# Side-chain swaps in an antibody Fv against a DUF3303 domain-containing protein

This site on a DUF3303 domain-containing protein from Methanosarcinaceae posed a mixed chemical problem. Nonpolar side chains from helix and strands lay beside charged groups and exposed backbone, so an antibody had to cover greasy surface while replacing the hydrogen bonds that polar atoms made with water.

Target sequence: MLYMEIITWDPKDDMETAKRYAEWKPPEGYNVLGVWNDIASCRVFILSEVDNAEAYAAATLPWRDITRCETVLVMENDKFMEIAAKFGEM

Starting Fv: VH: EVQLVQSGAEVKKPGESLKISCKGSGYTFTNYWVGWVRQMPGKGLEWMGDIYPKYNLITYSEKFKVQVTISADKSISTAYLQWSSLKASDTAMYYCARLLREKGGIDEKILAYWGQGTLVTVSS VL: DIVMTQTPLSLSVTPGQPASISCRSSQSPPYFFNPIEFHWYLQKPGQSPQLLIYKVSNRASGVPDRFSGSGSGTDFTLKISRVEAEDVGVYYCSQSSVSSATFGQGTKVEIK

Folding the sequences together gives this model.
Amino acid sequence: MLYMEIITWDPKDDMETAKRYAEWKPPEGYNVLGVWNDIASCRVFILSEVDNAEAYAAATLPWRDITRCETVLVMENDKFMEIAAKFGEM
Amino acid sequence: EVQLVQSGAEVKKPGESLKISCKGSGYTFTNYWVGWVRQMPGKGLEWMGDIYPKYNLITYSEKFKVQVTISADKSISTAYLQWSSLKASDTAMYYCARLLREKGGIDEKILAYWGQGTLVTVSS
Amino acid sequence: DIVMTQTPLSLSVTPGQPASISCRSSQSPPYFFNPIEFHWYLQKPGQSPQLLIYKVSNRASGVPDRFSGSGSGTDFTLKISRVEAEDVGVYYCSQSSVSSATFGQGTKVEIK
């Protein structure tokens, strides 16, 4: 399934987060498809394809000491419109 | 057996458009990145970009991002490399390659299976 | 810009003898998400490139164990323990990151 992770950290931890993140390698089953940095604030937006809960946990649990993660289930706009059309029976 | 079959050699004039193809078989096409590599005559390899067909996600080399368009047609398991206006300096061999890992991330540019190449010659 | 520098650019080897190719990256220190991985490719005469070694030391499928990769930091080495006639071609090192892949200029290996 396709997710957007919104990862936030405290400004005083910016350098520590950046250093640890630079060395971070995504675990098996957590597939990073895109990364967008918030220019003005300490957060990052990660588009991911995640195989299962174990992969998600392997990717996120090591960061609970320094970051907050919000995870949003997302879908391509065209695919969403196809589903919505069938559900609406238009 | 994984196979990548590219379209045939092209002889073109400067200013003409061109779209070359790379058909993948023997694997789930949409679950793998496909990359494009240029090799100018007598020169080494240059990565141009790659595409993840499942979500139409494309990464371009900075050198090539305004020069070419990468695309894919999932219904026929085919990736494309396209020029709107060829230059003589576009004369080269062009390879497609499937990246190693199924459902791989942008961090794993490992070109595991290669097409046979498409020779593009641009001359007046 | 990342530059991959291979040494030597040309190598003439007697069959059965070892060969070694070195590659140095002009790697910048990473900042934020930019994992760096290192690979080797072979292009035999008249053929497409083929993956030999990925992630420093892992042999690709079907690659004989006479090929080995090693290294750390910015310095990486490909070794062929006993060069055979079928090993002729151009060897490329490669460094991959989230935004790009970069190849070395190539090392031509010939049998003398």
């Amino acid at each position: 399934m396709l997710y957007m992770e919104i990862i936030t950290w405290d400004p005083k931890d910016d350098m520590e987060t950046a250093k640890r993140y630079a060395e971070w390698k995504p675990p098996e089953g957590y597939n990073v498809l895109g990364v967008w940095n918030d220019i003005a604030s300490c957060r990052v937006f990660i588009l991911s394809e995640v195989d299962n809960a174990e992969a998600y946990a392997a990717a996120t649990l090591p960061w609970r000491d320094i970051t907050r993660c919000e995870t949003v289930l997302v879908m391509e706009n065209d695919k969403f419109m196809e589903i919505a059309a069938k559900f609406g029976e238009m | 057996e994984v196979q990548l079959v590219q379209s045939g050699a092209e002889v073109k004039k400067p200013g003409e458009s061109l779209k070359i193809s790379c058909k993948g078989s023997g694997y789930t096409f949409t679950n793998y990145w496909v990359g494009w590599v240029r090799q100018m005559p007598g020169k080494g390899l240059e990565w141009m970009g790659d595409i993840y067909p499942k979500y139409n996600l494309i990464t371009y080399s900075e050198k090539f991002k305004v020069q070419v368009t990468i695309s894919a047609d999932k219904s026929i398991s085919t990736a494309y490399l396209q020029w709107s206006s060829l230059k003589a300096s576009d004369t080269a061999m062009y390879y497609c390659a499937r990246l190693l890992r199924e459902k791989g991330g942008i961090d794993e540019k490992i070109l595991a299976y290669w097409g046979q190449g498409t020779l593009v010659t641009v001359s007046s | 810009d990342i530059v991959m520098t291979q040494t030597p650019l040309s190598l003439s080897v007697t069959p059965g003898q070892p060969a070694s190719i070195s590659c140095r990256s002009s790697q910048s220190p990473p900042y934020f998400f930019n994992p760096i991985e290192f690979h080797w490719y072979l292009q035999k005469p008249g053929q497409s490139p083929q993956l030999l070694i990925y992630k420093v030391s892992n042999r690709a499928s079907g690659v004989p164990d006479r090929f080995s990769g090693s290294g750390s930091g910015t310095d990486f080495t490909l070794k062929i323990s006993r060069v055979e006639a079928e090993d002729v071609g151009v060897y490329y090192c490669s460094q991959s990151s989230v935004s790009s892949a970069t190849f070395g200029q190539g090392t031509k290996v010939e049998i003398k």

All structures and binding outcomes came from computation rather than measurement. Numbering ran sequentially along each chain, and each candidate was compared with its parent, the best design up to that point.

## CDR-L1 and the heavy-chain loops

The first candidate combined I to V at heavy position 106 with F to Y at light position 33. The isoleucine had touched target V32 and L33, pairing backbones with the former, while the phenylalanine lay against target Y21, W24, P26, V32 and V35. Following these swaps, the target was predicted to be bound less well than by the parent. No reliable pose emerged to show why.

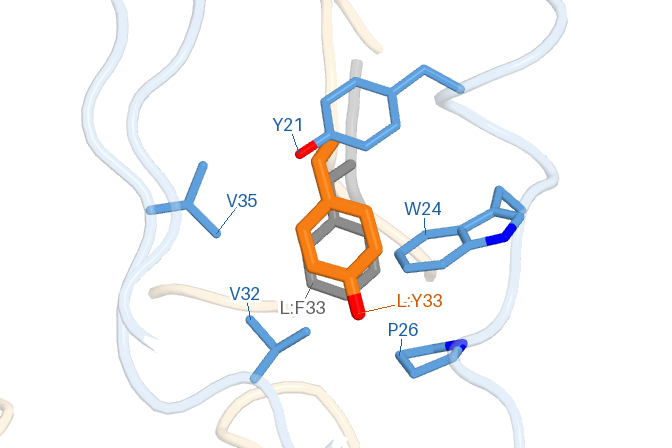
F to Y at light position 33, with the old side chain gray, the new one orange, and target Y21, W24, P26, V32 and V35 blue. These views use one predicted model apiece and draw its polar contacts as dashes; a bond that most other predictions lack is treated as absent in the text.

D to G at heavy position 107 came with Y to R at light position 31. The aspartate had rested on target P26, and the tyrosine had grazed target M15, A18 and A22. Set against the parent, this variant showed inferior computed binding. Both new residues made only marginal contact, the pose shifted, and backbone hydrogen bonds to target N31 and V32 disappeared. Glycine may have loosened CDR-H3.

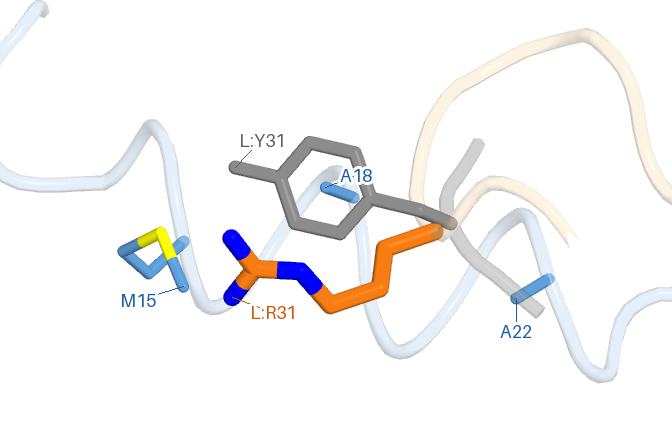
Y to R at light position 31, near target M15, A18 and A22.

Two light-chain swaps followed, P to Y at position 30 and F to G at position 32. The proline had contacted target A22, and the phenylalanine target A18 and Y21. The pair was predicted to make the Fv a better binder and was carried forward. Tyrosine still met target A22, whereas glycine only brushed target N37. These contacts did not explain the gain, although removing a proline and adding a glycine may have let the loop settle differently.

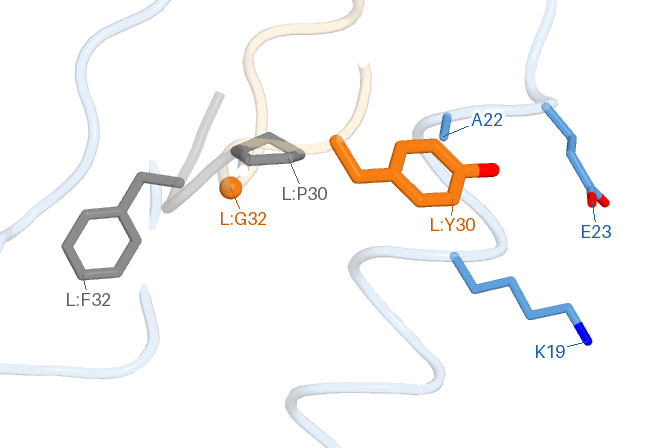
P to Y at light position 30 and F to G at 32, with the old binder laid onto the new pose near target K19, A22 and E23.

Y to N at heavy position 55 was paired with Y to K at light position 30. The heavy tyrosine had covered target L2, L33, E49 and E76 and hydrogen-bonded to E49; the light one had touched target A22. In the model, this form performed far worse than the parent. Its placement was uncertain, but losing the broadly engaged heavy-chain ring was a plausible cause.

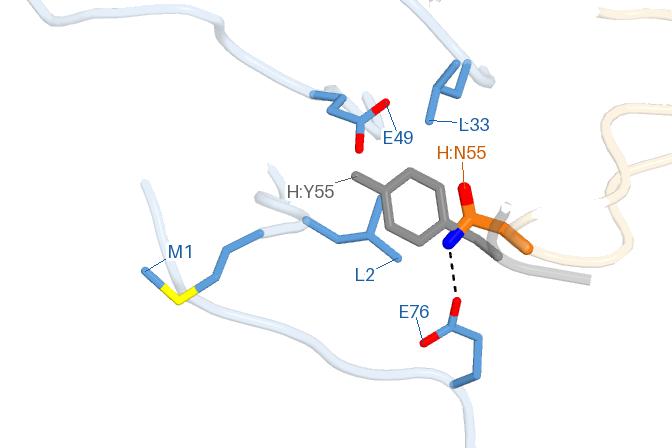
Y to N at heavy position 55, near target L2, L33, E49 and E76.

A to E at heavy position 112 altered a CDR-H3 residue with no persistent target contact. Carrying this swap, the modelled complex appeared more stable, and the candidate became the parent. The glutamate made no lasting contact either, so any benefit was presumably indirect, perhaps through loop shape or overall charge.

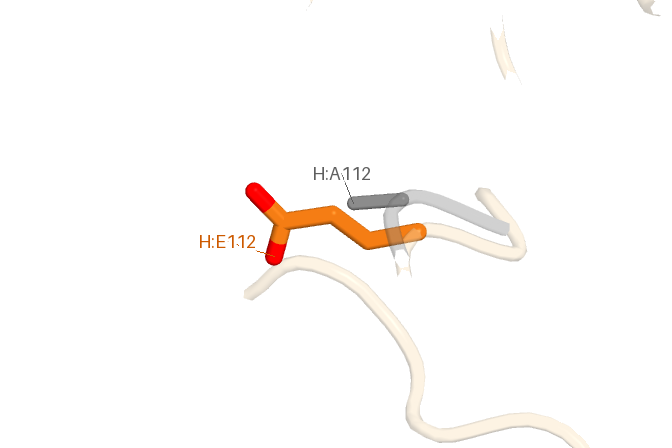
A to E at heavy position 112, with no target residue close enough to draw.

Y to R at heavy position 55 accompanied G to P at heavy position 105. The tyrosine had engaged target L2, L33 and E49, and the glycine had formed backbone hydrogen bonds with target Y30 and V32. After these swaps, the target was expected to be bound far more weakly. No dependable pose was obtained. Proline lacks an amide hydrogen and could have disrupted the backbone pairing, though loss of the tyrosine might have sufficed.

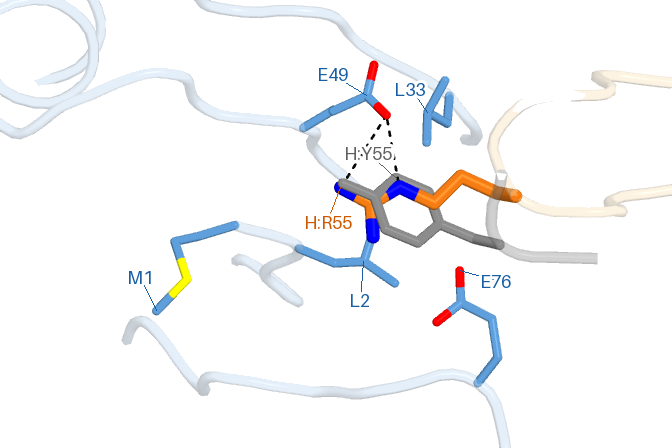
Y to R at heavy position 55, near target L2, L33 and E49.

The next candidate carried Y to V at light position 30 and P to I at light position 35. In this parent the tyrosine had no sustained contact, while the proline sat against target Y21. The variant's predicted binding was far inferior. Isoleucine met target W24, K25 and P26 in a shifted pose, and heavy R101 lost its salt bridge to target E49. The proline may have held CDR-L1 in a useful shape.

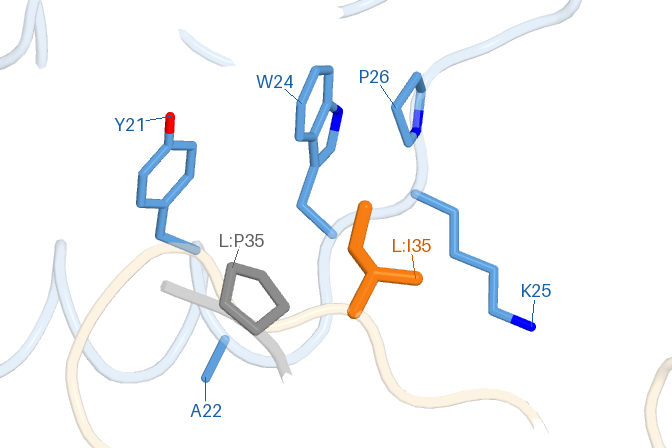
P to I at light position 35, near target Y21, W24, K25 and P26.

## The target strands and the adjoining helix

I to Y at heavy position 106 was combined with D to M at heavy position 107. The isoleucine had leaned on target P26 and V32; the aspartate had hydrogen-bonded to target N31 and paired backbones with target V32. These swaps were predicted to leave a poorer binder. Tyrosine added a hydrogen bond to target Y21, and methionine kept the backbone pairing. Losing the aspartate's bond to target N31, and the salt bridge from heavy E102 to target K25, may have outweighed that addition.

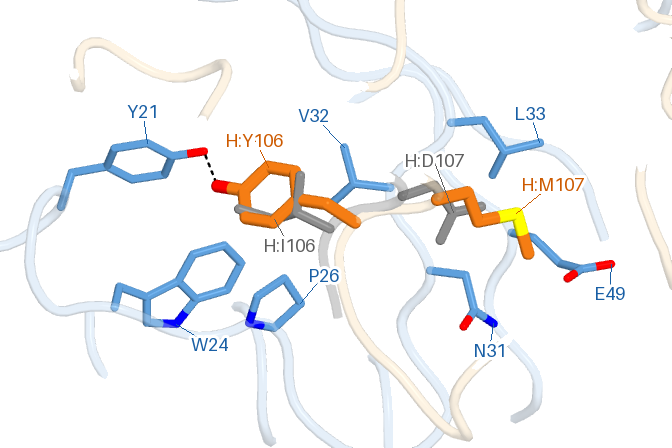
I to Y at heavy position 106 and D to M at 107, near target Y21, P26, N31, V32 and L33.

Y to M at heavy position 52 came with L to S at heavy position 57. Both original residues had touched target L33, with tyrosine also hydrogen-bonding to target E49 and leucine reaching target L47. This form was computed to perform worse than the parent. Methionine merely skimmed target L33, as serine did target L47, suggesting poor coverage of the nonpolar strand surface.

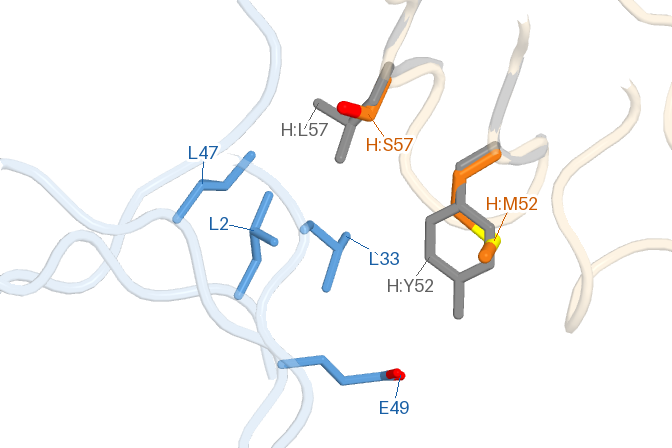
Y to M at heavy position 52 and L to S at 57, near target L33, L47 and E49.

D to P at heavy position 107 was joined by P to I at light position 35. The aspartate had bonded to target N31 and V32, and the light proline had contacted target Y21. With both swaps, the predicted complex appeared far less stable. The new proline touched target V32 and L33 without either hydrogen bond, and isoleucine met target Y21 and A22. The missing bonds probably mattered, but the light swap had already featured in another large decline.

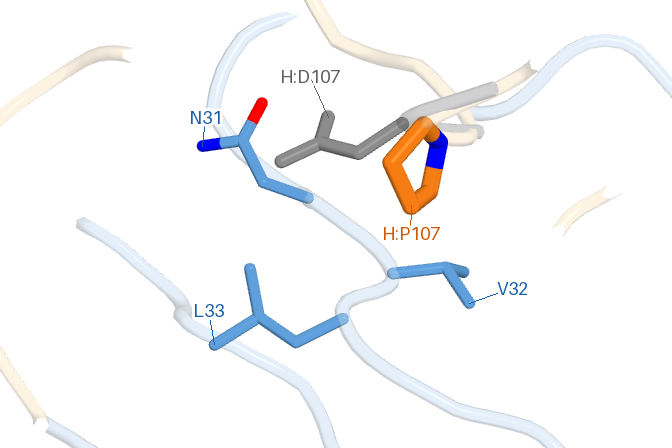
D to P at heavy position 107, near target N31, V32 and L33.

G to S at heavy position 104 was tested with F to R at light position 33. The glycine backbone had bonded to target K25 and N31, and the phenylalanine by now nestled among target W9, T17, A18, Y21 and V44. Following the swaps, the target was predicted to be held far less well. No trustworthy pose resulted, although a charged arginine would likely suit that largely nonpolar pocket poorly.

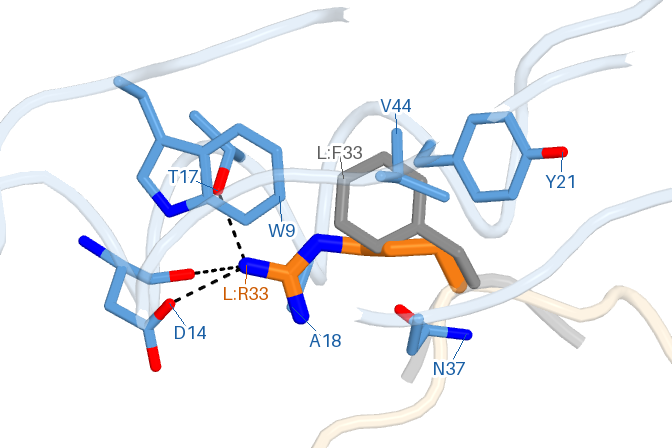
F to R at light position 33, near target W9, T17, A18, Y21 and V44.

Y to R at heavy position 52 and L to M at heavy position 57 replaced residues that together covered target L33, L47 and E49. Compared with the parent, the variant had inferior modelled binding. Methionine preserved the leucine's contacts, and arginine formed a salt bridge with target E49. However, neither the arginine nor heavy W33 lay against target L33, so charge pairing may have come at the expense of packing.

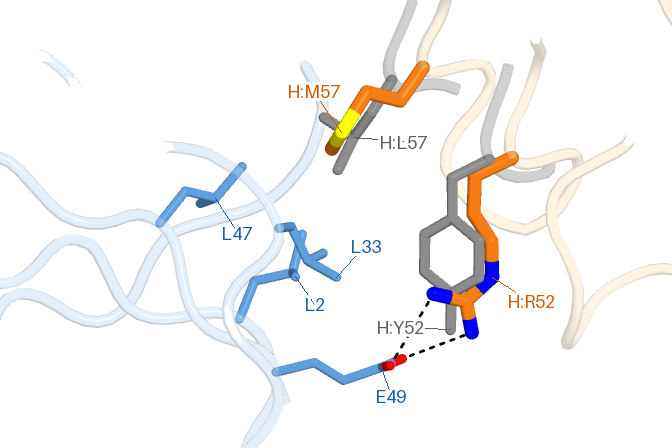
Y to R at heavy position 52 and L to M at 57, near target L33, L47 and E49.

N to F at heavy position 56 accompanied F to Y at light position 33. The asparagine had only grazed target E76, whereas the light phenylalanine occupied the pocket by target W9 and V44. The pair was predicted to yield a far poorer binder. The new heavy ring found no steady partner, and the tyrosine lay instead against target Y21, W24, P26, V32 and V35. Its hydroxyl may have been unwelcome in the pocket, though that swap was never tested alone.

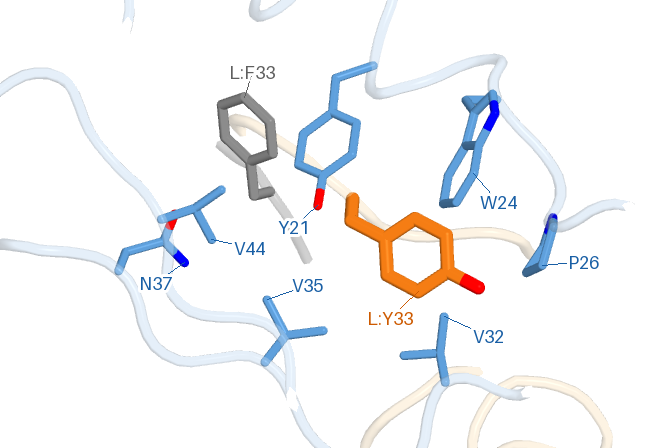
F to Y at light position 33, near target Y21, W24, P26, V32 and V35.

## Loop flanks, CDR-L3 and CDR-H2

E to Y at heavy position 108 was combined with I to P at light position 36. Neither original residue had consistently touched the target. This form performed better than the parent in the prediction, and both swaps were retained. The new residues also lacked steady contacts, leaving the gain unexplained; one or both may have supported the neighbouring loop residues that did bind.

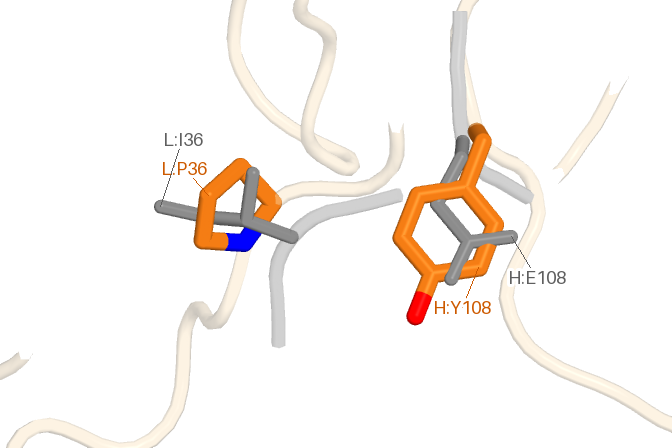
E to Y at heavy position 108 and I to P at light position 36, with no target residue close enough to draw.

V to F at light position 98 enlarged a CDR-L3 residue that had rested on target L33, G34 and V35. With this single swap, the computed complex appeared far less stable. Phenylalanine still met target G34 and V35 but lost target L33. The ring was probably too bulky for a spot so close to the target backbone.

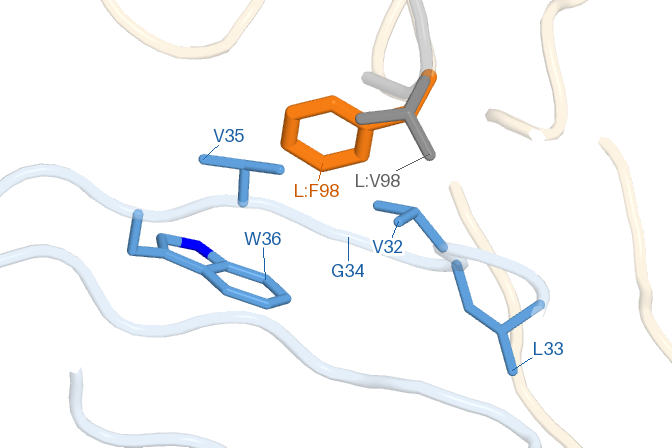
V to F at light position 98, near target L33, G34 and V35.

Y to R at heavy position 52 was then made alone, removing the ring that contacted target L33 and hydrogen-bonded to target E49. After this swap, the target was expected to be bound less well than by the parent. Arginine again formed a salt bridge with target E49 without covering target L33. This isolated result suggested that tyrosine's blend of packing and hydrogen bonding was worth more than a complementary charge.

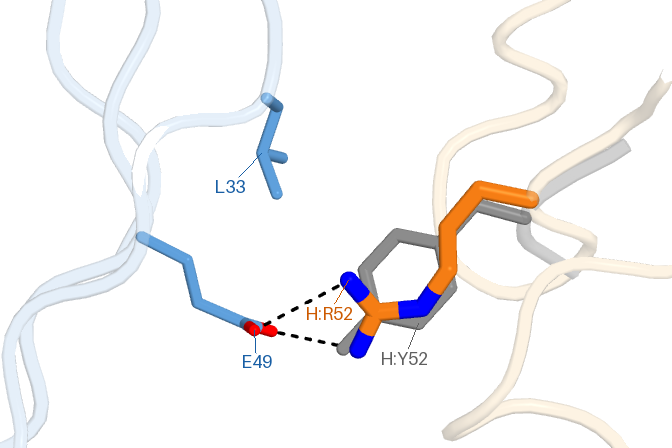
Y to R at heavy position 52, near target L33 and E49.

L to Y at heavy position 57 came with G to S at heavy position 105. The leucine had touched target L33 and L47, and the glycine had paired backbones with target Y30 and V32. Set against the parent, the variant's predicted binding was inferior. All those contacts survived, and tyrosine also reached target W36, so the contacts offered no explanation.

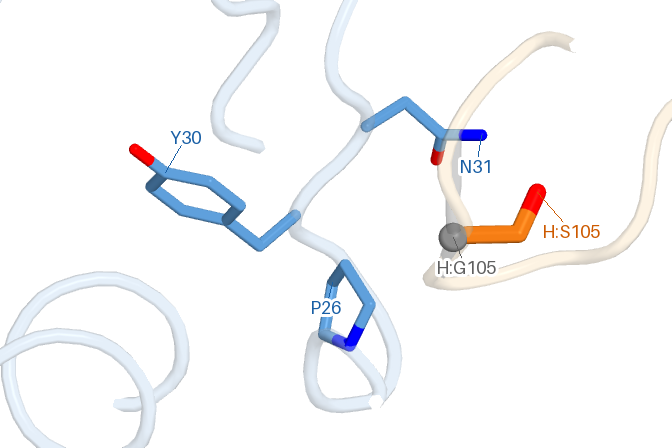
G to S at heavy position 105, near target P26, Y30 and N31.

N to R at heavy position 56 was paired with Y to F at light position 31. The asparagine had brushed target E76, and the tyrosine had lain on target M15. Binding was predicted to be about the same, and the parent was kept. Arginine contacted target E76 and formed a salt bridge with target E82, while phenylalanine made no lasting contact. The effects may have cancelled, or both may have been small.

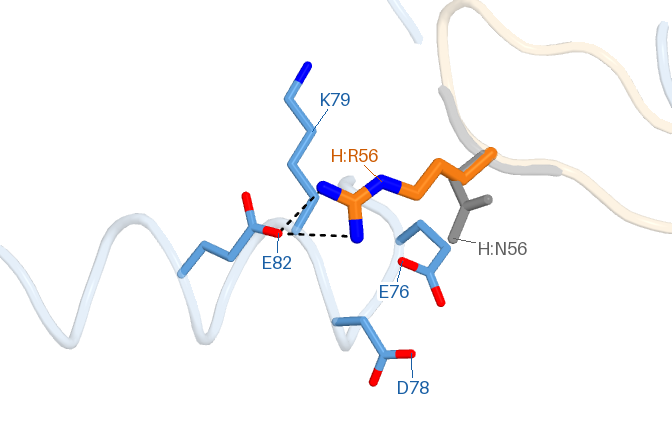
N to R at heavy position 56, near target E76 and E82.

## The whole interface

The best design carried P to Y at position 30, F to G at position 32 and I to P at position 36 in the light chain, with E to Y at position 108 and A to E at position 112 in the heavy chain. It was predicted to bind far better than the start, with moderate confidence in the modelled interface.

Its sequence: VH: EVQLVQSGAEVKKPGESLKISCKGSGYTFTNYWVGWVRQMPGKGLEWMGDIYPKYNLITYSEKFKVQVTISADKSISTAYLQWSSLKASDTAMYYCARLLREKGGIDYKILEYWGQGTLVTVSS VL: DIVMTQTPLSLSVTPGQPASISCRSSQSPYYGFNPPEFHWYLQKPGQSPQLLIYKVSNRASGVPDRFSGSGSGTDFTLKISRVEAEDVGVYYCSQSSVSSATFGQGTKVEIK

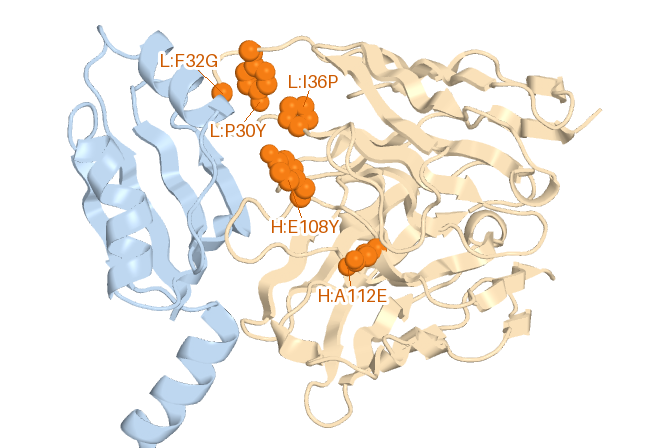
The final complex, with the target pale blue, the binder pale orange and side chains differing from the start as orange spheres.

The retained swaps lay outside the main contacts, which fell into three regions. On the strands, the predictions favored tyrosines at heavy positions 52 and 55 to combine packing with hydrogen bonds to target E49, supported by the positive charges of heavy K54 and R101. Aliphatic heavy L57 and light V98 suited the surface around target L33. Along target residues 30 to 32, the favored loop kept glycines at heavy positions 104 and 105, isoleucine at 106 and aspartate at 107. At the helix, the preference was for light F33 in the nonpolar pocket and light P35 against target Y21.

Single swaps argued against arginine at heavy position 52 and a bulky ring at light position 98. Less directly, paired swaps suggested avoiding added polarity at light position 33, loss of heavy Y55 or light P35, and proline wherever CDR-H3 paired with the target backbone.